Target: MPN domain-containing protein, a bacterial protein of which this may be a single domain: MADLNVEQAHILLMNQNFRLIKHVKLSEGGITDTSVDVRVMMKEAVTAGATIMALAHNHPSGSPAPSRADDELTRKVKQACDIMRIFFMDHVIVTDGSFYSYHDKGKL
Starting design, a nanobody (VHH) numbered sequentially along the chain: QVQLQESGGGLVQAGGSLRLSCAASGSNPNFLTSTWYRQAPGKQREWVATMFFGGRTKYASSVEGRFTLSRDNAKNTVYLQMNSLKPEDTAVYYCNLEGFSQEYWGQGTQVTVSS

Structure prediction before any mutation:
């Protein structure tokens, strides 16, 4: 099993009935424009025929608090999804035993 | 290592209720989705319900309003509460967990609803 000691970013791609159709690992390492590319996220979503996307990544530090880079990525991917008519369901930051949900915190 | 144990199946009269459990043991894993499927004899496996990380739930139209997902994080267990059961709900029910690196399946639990 890949070790959650490394920061990873993943997307979940779903159809209009919220059924998972593809799970894509986007990157290892910190969230940056070069490591997590919204163009790649949109390509994967369109190619899969997805109408719903969720973004997930982990923080090896154990803190679920979002970074400024996390916030910026969230804003960009939400805007891209809006333009492409894909529902951006949530961005969830996962740690061992806890999580942060942008949707639940009203930040989408 | 994550291992899944499904339980709670059995025989019940129409209109009755059962609660299925899907317990993950070993490490304390974080999962992206938790999904129940069911398969009746001679039929294709059918999606029943999914809980997304963060607790959002979605249900197949055939069970919406009758079935409810819940989660106990302290026990690493997802529950499927099945109310107002009908004979057409008779099936083997499977729990699926999608993790960051791999997915996990339970072995299935039989639910039989007599008329």
């Amino acid at each position: 099993m890949a070790d959650l000691n490394v920061e990873q970013a993943h997307i979940l791609l779903m159809n209009q009935n919220f059924r998972l159709i593809k799970h894509v690992k986007l990157s290892e390492g910190g969230i940056t424009d070069t490591s997590v590319d919204v163009r790649v996220m949109m390509k994967e979503a369109v190619t899969a025929g997805a109408t719903i996307m969720a973004l997930a990544h982990n923080h090896p530090s154990g803190s679920p608090a979002p970074s400024r880079a996390d916030d910026e990525l969230t804003r960009k991917v939400k805007q891209a999804c809006d333009i492409m008519r894909i529902f951006f369901m949530d961005h969830v930051i996962v740690t061992d035993g806890s999580f942060y949900s942008y949707h639940d915190k009203g930040k989408l | 290592q994550v291992q899944l144990q499904e339980s709670g199946g059995g025989l019940v009269q129409a209109g009755g209720s059962l609660r299925l459990s899907c317990a993950a043991s070993g490490s304390n894993p974080n999962f992206l989705t938790s999904t129940w499927y069911r398969q009746a004899p001679g039929k294709q496996r059918e999606w029943v319900a999914t809980m997304f990380f963060g607790g959002r739930t979605k249900y197949a139209s055939s069970v919406e309003g009758r079935f409810t997902l819940s989660r106990d994080n302290a026990k690493n267990t997802v529950y499927l509460q099945m109310n107002s059961l009908k004979p057409e709900d008779t099936a083997v029910y499977y729990c699926n967990l999608e993790g960051f690196s791999q997915e996990y399946w339970g072995q299935g639990t039989q639910v039989t609803v007599s008329s």

All structures and effects described here were computed, not measured; they are what a structure prediction model leads one to expect, and real binding may differ.

## Step 1: N28F

The starting design served as the first incumbent. The substitution N28F fell in CDR1 of the binder, where Asn28 only grazed the target's Asp96, a loop residue. It exchanged a small polar side chain for a large aromatic one.

Note: N28F is expected to leave the complex with the target essentially unchanged. The incumbent stayed as it was.

In the model, Phe28 found no lasting contact on the target, and the binder's Arg56 lost its packing on Met89. A likely reading is that position 28 lies at the rim, where a bulky nonpolar group has little to rest against.

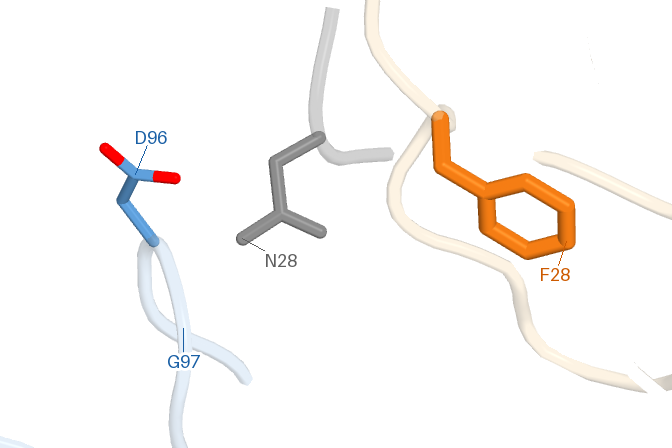
Close-up of N28F, with the old side chain in gray, the new one in orange and the target's Asp96 and Gly97 in blue. Dashes in these pictures mark polar contacts in a single prediction; the text counts only contacts that most of the models share.

## Step 2: F52E with R56I

Two CDR2 substitutions were made together. Phe52 packed on the target's Met14, Phe18 and Met89. Arg56 hydrogen-bonded through its side chain to the backbone of Met89 and packed on Met89 and His103. F52E put a negative charge in place of an aromatic ring; R56I put a shorter nonpolar chain in place of a long positive one.

The binder was changed by F52E and R56I, and the predicted consequence for binding was impairment. The incumbent was kept.

The model did not place either new side chain reliably, so no new contacts can be read. Glutamate is probably a poor replacement for a ring among nonpolar side chains, but the pair does not show which substitution did the harm.

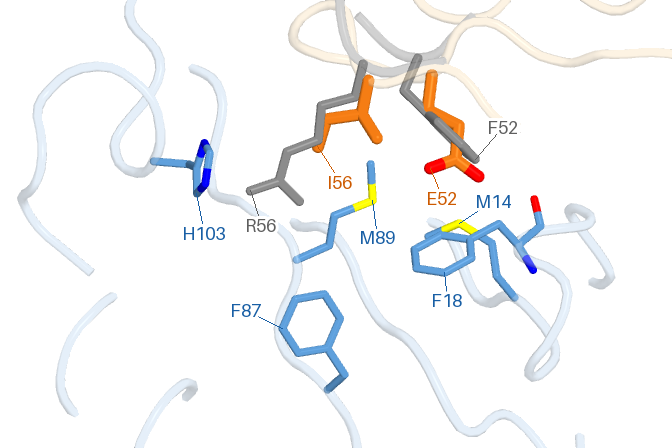
Close-up of F52E and R56I, laid onto the earlier design's pose, with the target's Met14, Phe18, Phe87, Met89 and His103.

## Step 3: G54T with S101E

This pair joined two loops. Gly54, in CDR2, just brushed the target's Phe99 and Asp104. Ser101, in CDR3, had no lasting contact. G54T added a small branched side chain, and S101E a longer, negatively charged one.

Together, G54T and S101E were predicted to improve binding. The double variant became the new incumbent.

Thr54 now packed on Val92 and Phe99, and Glu101 formed a hydrogen bond with Gln8 on a target strand. Nearby, Trp47 gained Asn17, Thr50 gained Phe18, and Phe52 gave up Met14 and Phe18 for Leu12, while Leu32 lost His23. Both new side chains plausibly contributed by reaching target residues the old ones missed, though their shares cannot be separated.

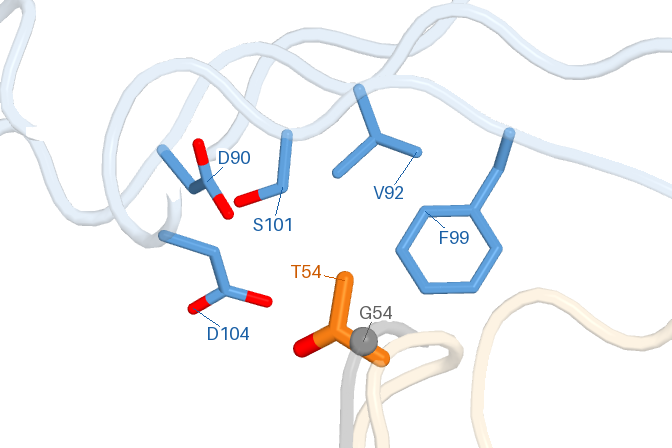
Close-up of G54T, with the target's Asp90, Val92, Phe99, Ser101 and Asp104.

## Step 4: F52H

In the new incumbent, Phe52 of CDR2 packed on the target's Leu12, Ala54, Met89 and Val92, a largely nonpolar set. F52H replaced it with a smaller, more polar ring.

Consequence of F52H: binding predicted to be greatly weakened. The incumbent was retained.

The model gave no dependable position for His52, so its contacts remain unknown. The likely reason is polarity: histidine is less at ease than phenylalanine among such neighbors.

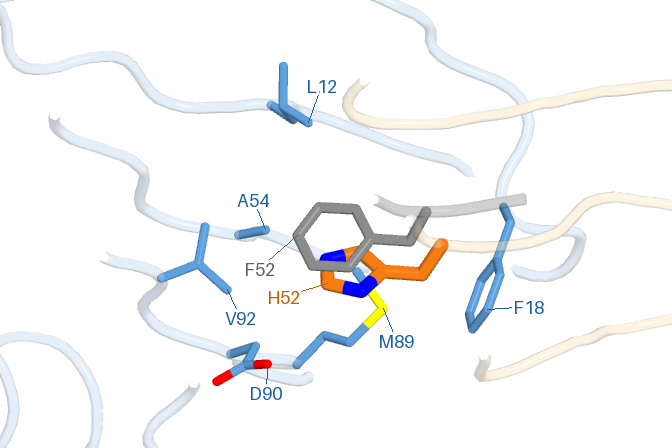
Close-up of F52H, with the target's Leu12, Phe18, Ala54, Met89, Asp90 and Val92.

## Step 5: N30R

Asn30, in CDR1, lightly touched Val94 and Thr95 at the end of a target strand. N30R substituted a much longer, positively charged side chain.

Note: N30R is expected to weaken the complex with the target severely. The design was not carried forward.

Arg30 could not be located with any certainty. Its extra length and charge may be hard to accommodate beside Val94, where the compact, neutral asparagine fitted.

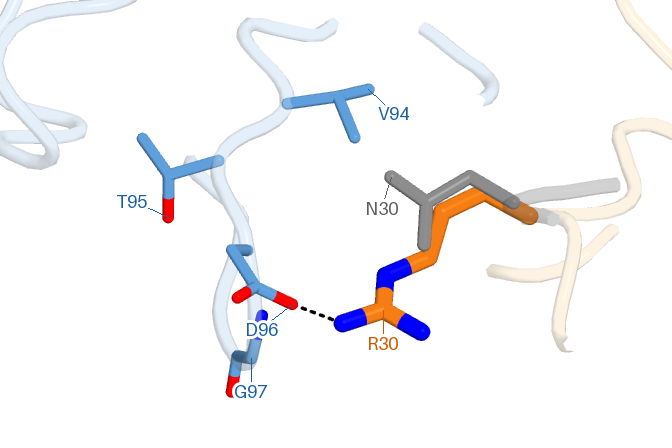
Close-up of N30R, with the target's Val94, Thr95, Asp96 and Gly97.

## Step 6: F52Y with E98G

Here a CDR2 substitution was paired with one in CDR3. Phe52 held its packing on Leu12, Ala54, Met89 and Val92. Glu98 packed on the target's Leu20 and His23 and hydrogen-bonded to His23. F52Y added a hydroxyl group to the ring, while E98G removed a whole side chain.

The binder was changed by F52Y and E98G; what followed for predicted binding was a large impairment. The incumbent stood.

Neither new residue had a trustworthy placement. Glycine has no side chain with which to replace glutamate's contacts, which may account for part of the loss, but the cost of the tyrosine cannot be judged separately.

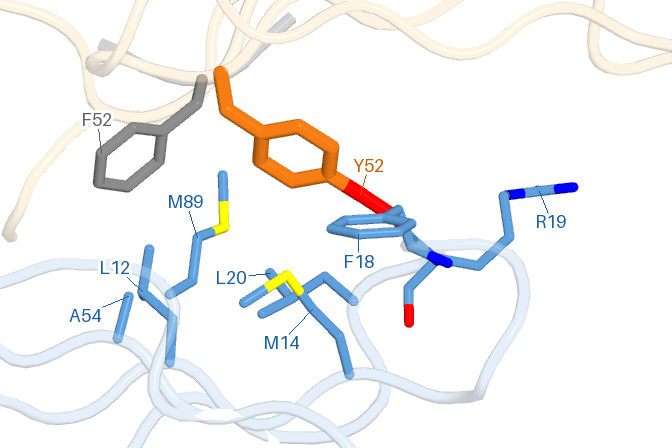
Close-up of F52Y, with the target's Leu12, Met14, Phe18, Arg19, Leu20, Ala54 and Met89.

## Step 7: G99Q

Gly99 sits in CDR3 between two contact residues, Glu98 and Phe100, and itself only skimmed the target's His23. G99Q introduced a long polar side chain where there had been none.

G99Q was predicted to weaken binding by a wide margin. The incumbent did not change.

The new residue's position was too uncertain to interpret. Since Gly99 contributed little direct contact, the harm probably came from fitting a side chain into this part of the loop.

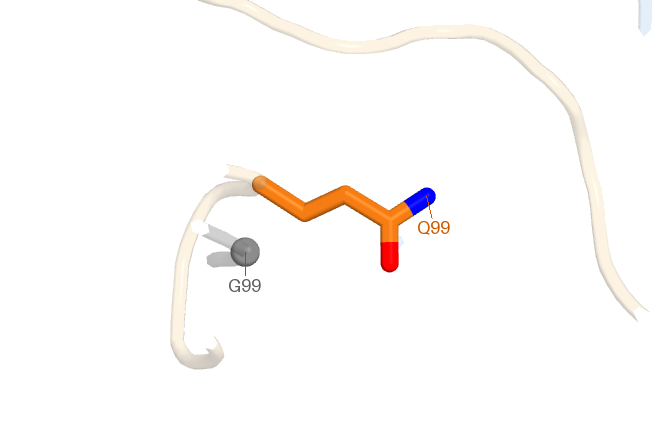
Close-up of G99Q, with no target residue close enough to be drawn.

## Step 8: R56V

Arg56, in CDR2, packed on the target's Met89 and His103, and its side chain hydrogen-bonded to the backbone of Met89. R56V left a short, nonpolar side chain in its place.

Consequence of R56V: predicted binding was much weaker. The substitution was dropped.

No clear placement emerged for Val56. Valine's side chain cannot form hydrogen bonds and is far shorter than arginine's, so the loss of reach and polarity is a reasonable explanation.

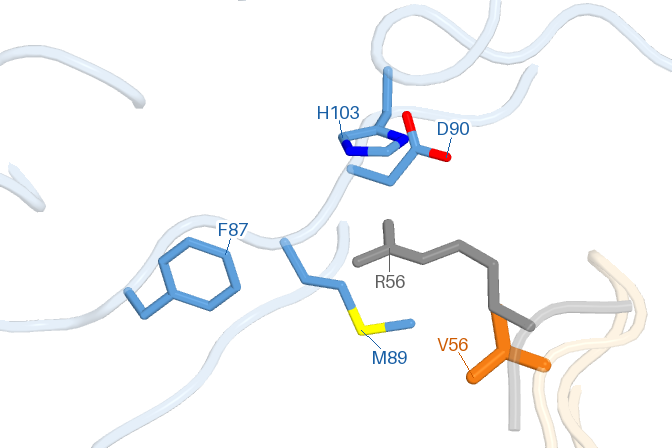
Close-up of R56V, with the target's Phe87, Met89, Asp90 and His103.

## Step 9: G99L

Position 99 in CDR3 was changed again, with glycine still making only slight contact with His23. This time G99L brought in a bulky nonpolar side chain.

Note: G99L is expected to weaken the complex with the target strongly. The incumbent remained in place.

Leu99 had no well-defined pose. The substitution differs from G99Q in polarity but shares its added bulk, so bulk is the likelier problem.

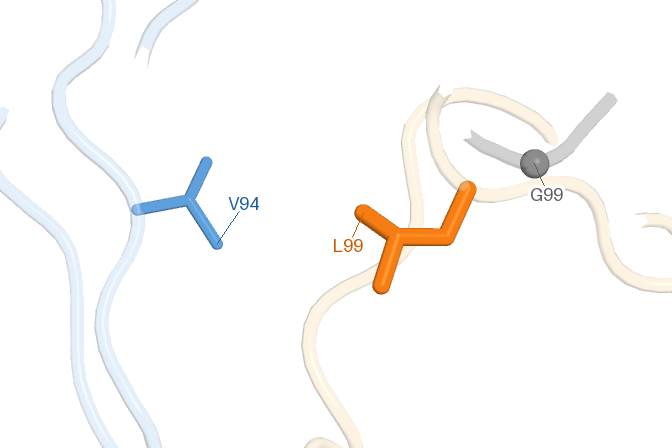
Close-up of G99L, with the target's Val94.

## Step 10: E98Y

Glu98 of CDR3 packed on Leu20 and His23 of the target and hydrogen-bonded to His23. E98Y exchanged its negative charge for a large aromatic ring with a hydroxyl group.

The binder was changed by E98Y, and the expected result for binding was impairment. The incumbent was kept.

Tyr98 still packed on Leu20 and His23, but the hydrogen bond to His23 was gone. Elsewhere, Phe52 lost Val92 and Arg56 lost its hydrogen bond to the backbone of Met89. Packing alone apparently did not make up for the lost polar contacts.

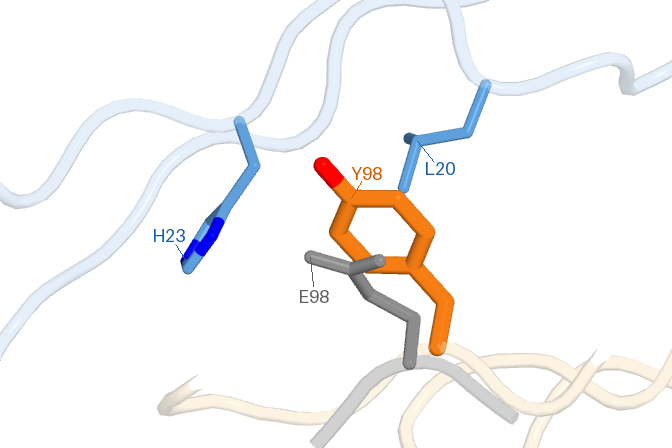
Close-up of E98Y, with the target's Leu20 and His23.

## Step 11: R56N

Arg56 again supplied packing on Met89 and His103 and a side-chain hydrogen bond to the backbone of Met89. R56N kept a polar group but lost the positive charge and much of the length.

R56N was predicted to weaken binding heavily. It was not adopted.

The model left Asn56 without a reliable pose. Asparagine can form hydrogen bonds, so polarity by itself seems insufficient here; its shorter reach is the probable shortcoming.

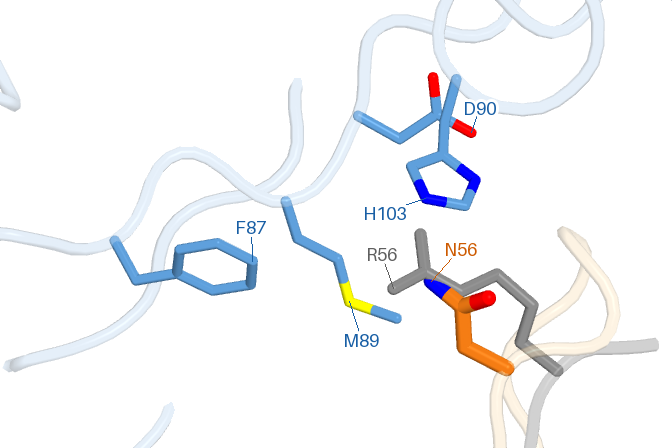
Close-up of R56N, with the target's Phe87, Met89, Asp90 and His103.

## Step 12: F53I

Phe53, in CDR2, packed on the target's Val92, Val94 and Phe99. F53I traded its aromatic ring for a smaller, branched nonpolar side chain.

Consequence of F53I: strengthened binding, according to the prediction. The variant became the incumbent.

Ile53 packed on the same three residues, while Phe52 lost its contact with Leu12. These contacts do not explain the gain. They show only that a smaller nonpolar side chain can serve this site.

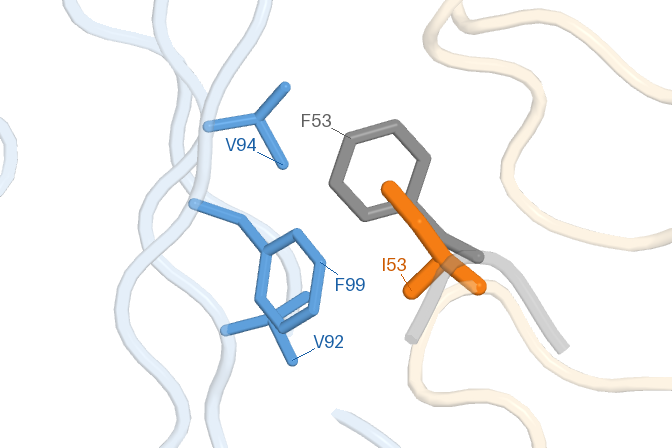
Close-up of F53I, with the target's Val92, Val94 and Phe99.

## Step 13: F52H

F52H was tried once more, now beside Ile53. In this incumbent Phe52 packed on Ala54, Met89, Asp90 and Val92 of the target.

Note: F52H is expected to weaken the complex with the target by a large amount. The incumbent was unchanged.

This time His52 could be placed, and it packed on Met89 alone. The smaller, more polar ring probably could not replace the broad nonpolar contact of phenylalanine.

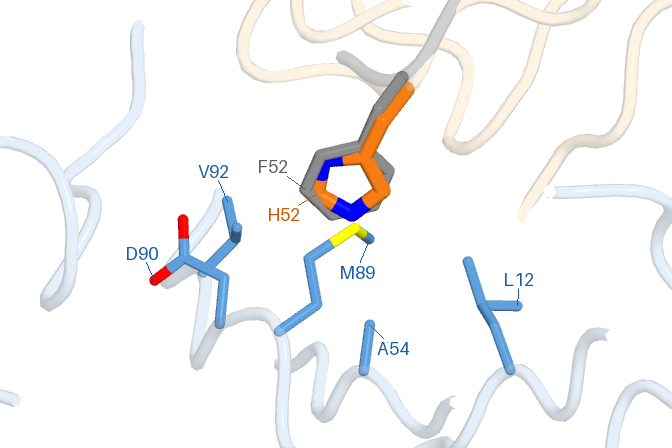
Close-up of F52H in the later design, with the target's Leu12, Ala54, Met89, Asp90 and Val92.

## Step 14: T33L

Thr33, in CDR1, came only marginally near the target's Leu12. T33L replaced a small, partly polar side chain with a larger nonpolar one.

The binder was changed by T33L, and the predicted consequence for binding was enhancement. The substitution was carried forward in a new incumbent.

Leu33 packed on Leu12, Met14 and Leu20. All three are nonpolar, so the added greasy surface is a likely source of the gain.

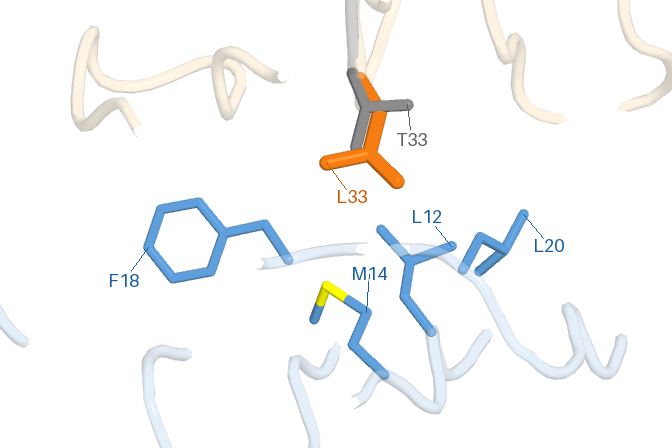
Close-up of T33L, with the target's Leu12, Met14, Phe18 and Leu20.

## Step 15: L32I

Next to the new leucine, Leu32 of CDR1 packed on the target's Leu12 and Ala56. L32I rearranged the same number of carbon atoms, moving the branch closer to the backbone.

L32I was predicted to weaken binding. The incumbent kept Leu32.

Ile32 packed on the same two residues, so the listed contacts do not account for the drop. Side-chain shape is the only obvious difference.

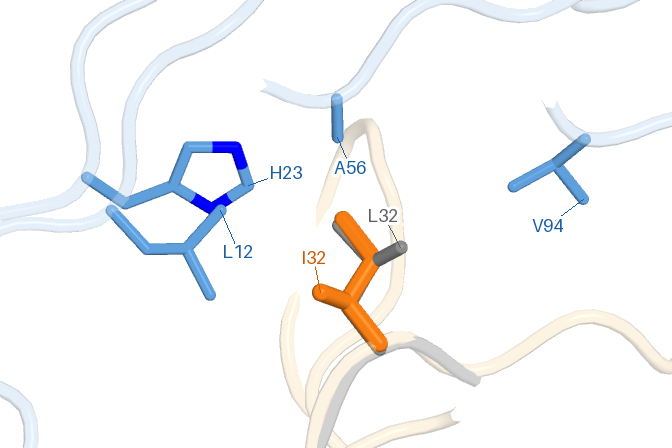
Close-up of L32I, with the target's Leu12, His23, Ala56 and Val94.

## Step 16: T50L

Thr50, at the start of CDR2, packed on Phe18 in a target loop. T50L made this side chain larger and fully nonpolar.

Consequence of T50L: binding was predicted to be weakened. The substitution was not kept.

Leu50 still packed on Phe18. Around it, Trp47 exchanged Arg19 for Phe18, and Arg56 gained a hydrogen bond to His103, but Leu33 lost Leu12 and Met14. The extra bulk may have disturbed the neighboring Leu33 contacts.

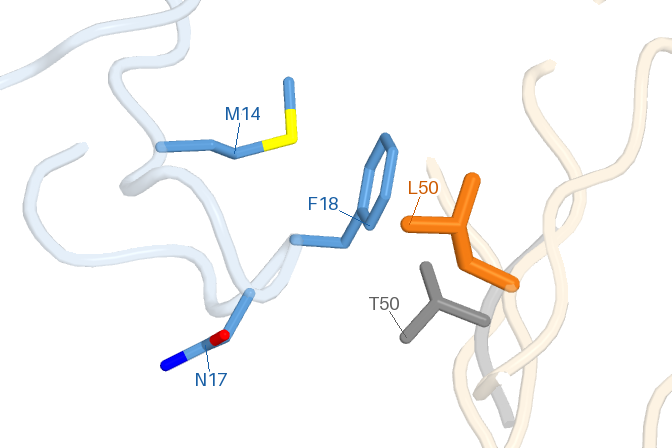
Close-up of T50L, with the target's Met14, Asn17 and Phe18.

## Step 17: F52L

Phe52 of CDR2 still packed on Ala54, Met89, Asp90 and Val92. F52L kept the site nonpolar but removed the aromatic ring.

Note: F52L is expected to weaken the complex with the target. The incumbent was retained.

Leu52 packed only on Met89, and Arg56 lost its packing on Phe18. Leucine's smaller surface likely covers less of this patch, which suggests that being nonpolar is not enough at position 52.

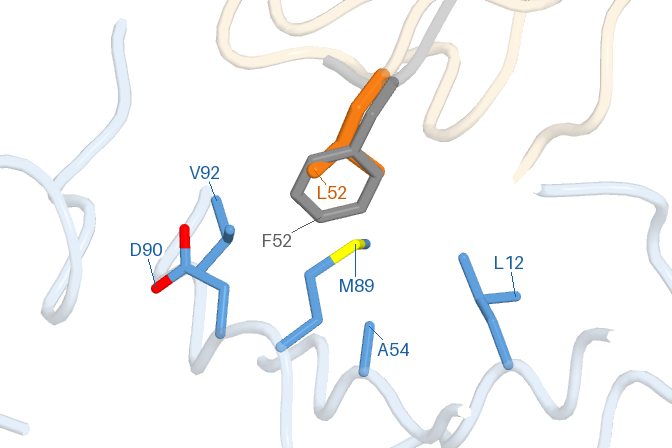
Close-up of F52L, with the target's Leu12, Ala54, Met89, Asp90 and Val92.

## Step 18: L33Y

Leu33, in CDR1, packed on the target's Leu12, Met14 and Leu20. L33Y substituted a larger aromatic side chain bearing a hydroxyl group.

The binder was changed by L33Y; what followed for predicted binding was impairment. Leu33 stayed in the incumbent.

Tyr33 packed on the same three residues, but Arg56 lost its hydrogen bond to the backbone of Met89. The larger, more polar side chain may suit the nonpolar pocket less well and disturb its surroundings.

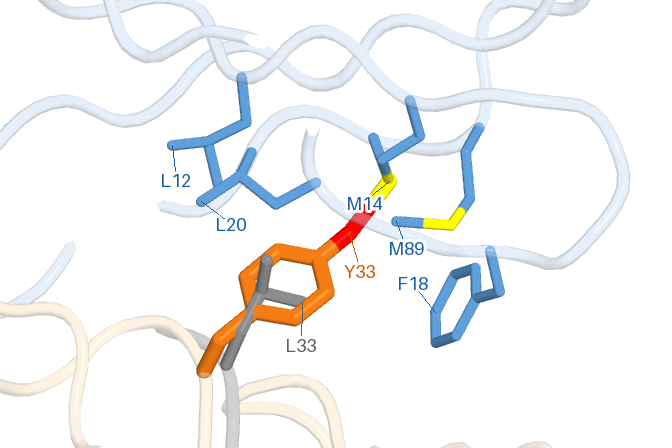
Close-up of L33Y, with the target's Leu12, Met14, Phe18, Leu20 and Met89.

## Step 19: F52M with T54Y

Two CDR2 residues changed together. Phe52 packed on Ala54, Met89, Asp90 and Val92, and Thr54 on Phe99. F52M introduced a flexible nonpolar chain, and T54Y a large aromatic one.

F52M and T54Y together were predicted to weaken binding greatly. The incumbent was left standing.

Met52 kept all four of Phe52's contacts, and Tyr54 packed on Val92, Val94 and Phe99. Arg56 gained a hydrogen bond to His103 but lost Phe18; Leu33 lost Met14 and Ile53 lost Val94. The bulk of Tyr54 may have crowded Ile53, but these contacts do not fully explain so large a drop, nor can the two substitutions be separated.

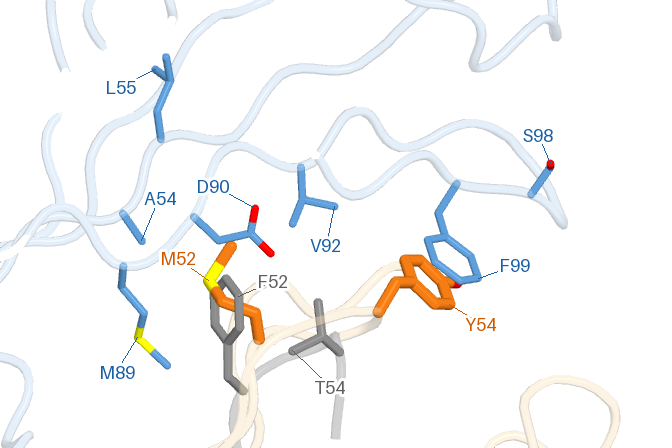
Close-up of F52M and T54Y, with the target's Ala54, Leu55, Met89, Asp90, Val92, Ser98 and Phe99.

## The resulting design

The overall best was the incumbent from Step 14, carrying G54T, S101E, F53I and T33L. It was predicted to bind far better than the starting design, with a confidently modelled interface.

Final design: QVQLQESGGGLVQAGGSLRLSCAASGSNPNFLLSTWYRQAPGKQREWVATMFITGRTKYASSVEGRFTLSRDNAKNTVYLQMNSLKPEDTAVYYCNLEGFEQEYWGQGTQVTVSS

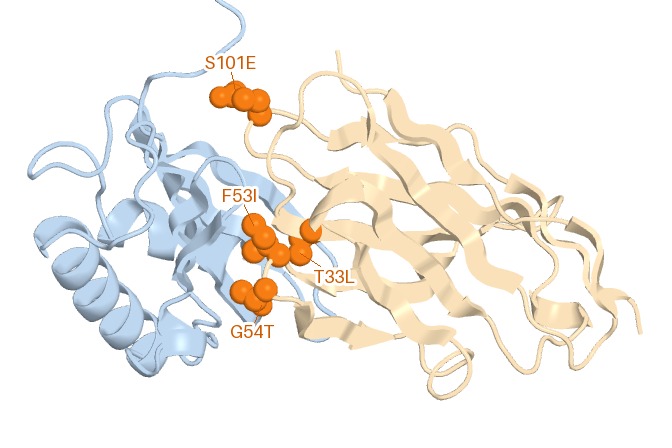
The whole final complex, with the target in pale blue, the binder in pale orange and the side chains that differ from the start shown as orange spheres.

## What this target wants from a binder

The predictions favor a nonpolar center framed by a few well-placed polar contacts. At position 52, phenylalanine faces Ala54, Met89, Asp90 and Val92 of the target. Histidine and leucine each did worse there alone, and every pair that replaced this phenylalanine also lost ground, so a large, nonpolar aromatic side chain is the best-supported choice. Position 33 favors leucine against Leu12, Met14 and Leu20, over both threonine and tyrosine. Position 32 favors leucine over isoleucine, and position 53 isoleucine over phenylalanine, although contacts explain neither preference.

Among the polar positions, 56 calls for arginine, with its long side chain bonding to the backbone of Met89; valine and asparagine both fell far short. Glutamate at 98 pairs with His23, and tyrosine's packing did not replace it. Glutamate at 101 reaches Gln8, and threonine at 54 packs on Phe99, but these arrived together, so their separate value is unsettled. Asparagine suits position 30 better than arginine.

The predictions advise against any side chain tried at position 99, where glycine was much preferred to glutamine and leucine, and against enlarging Thr50. Bulk at position 54 is suspect, though tyrosine was tried there only alongside F52M. Position 28 offers little to gain from a large aromatic residue. More generally, keeping a contact did not guarantee keeping predicted strength: a substitution also has to leave its neighbors' contacts intact.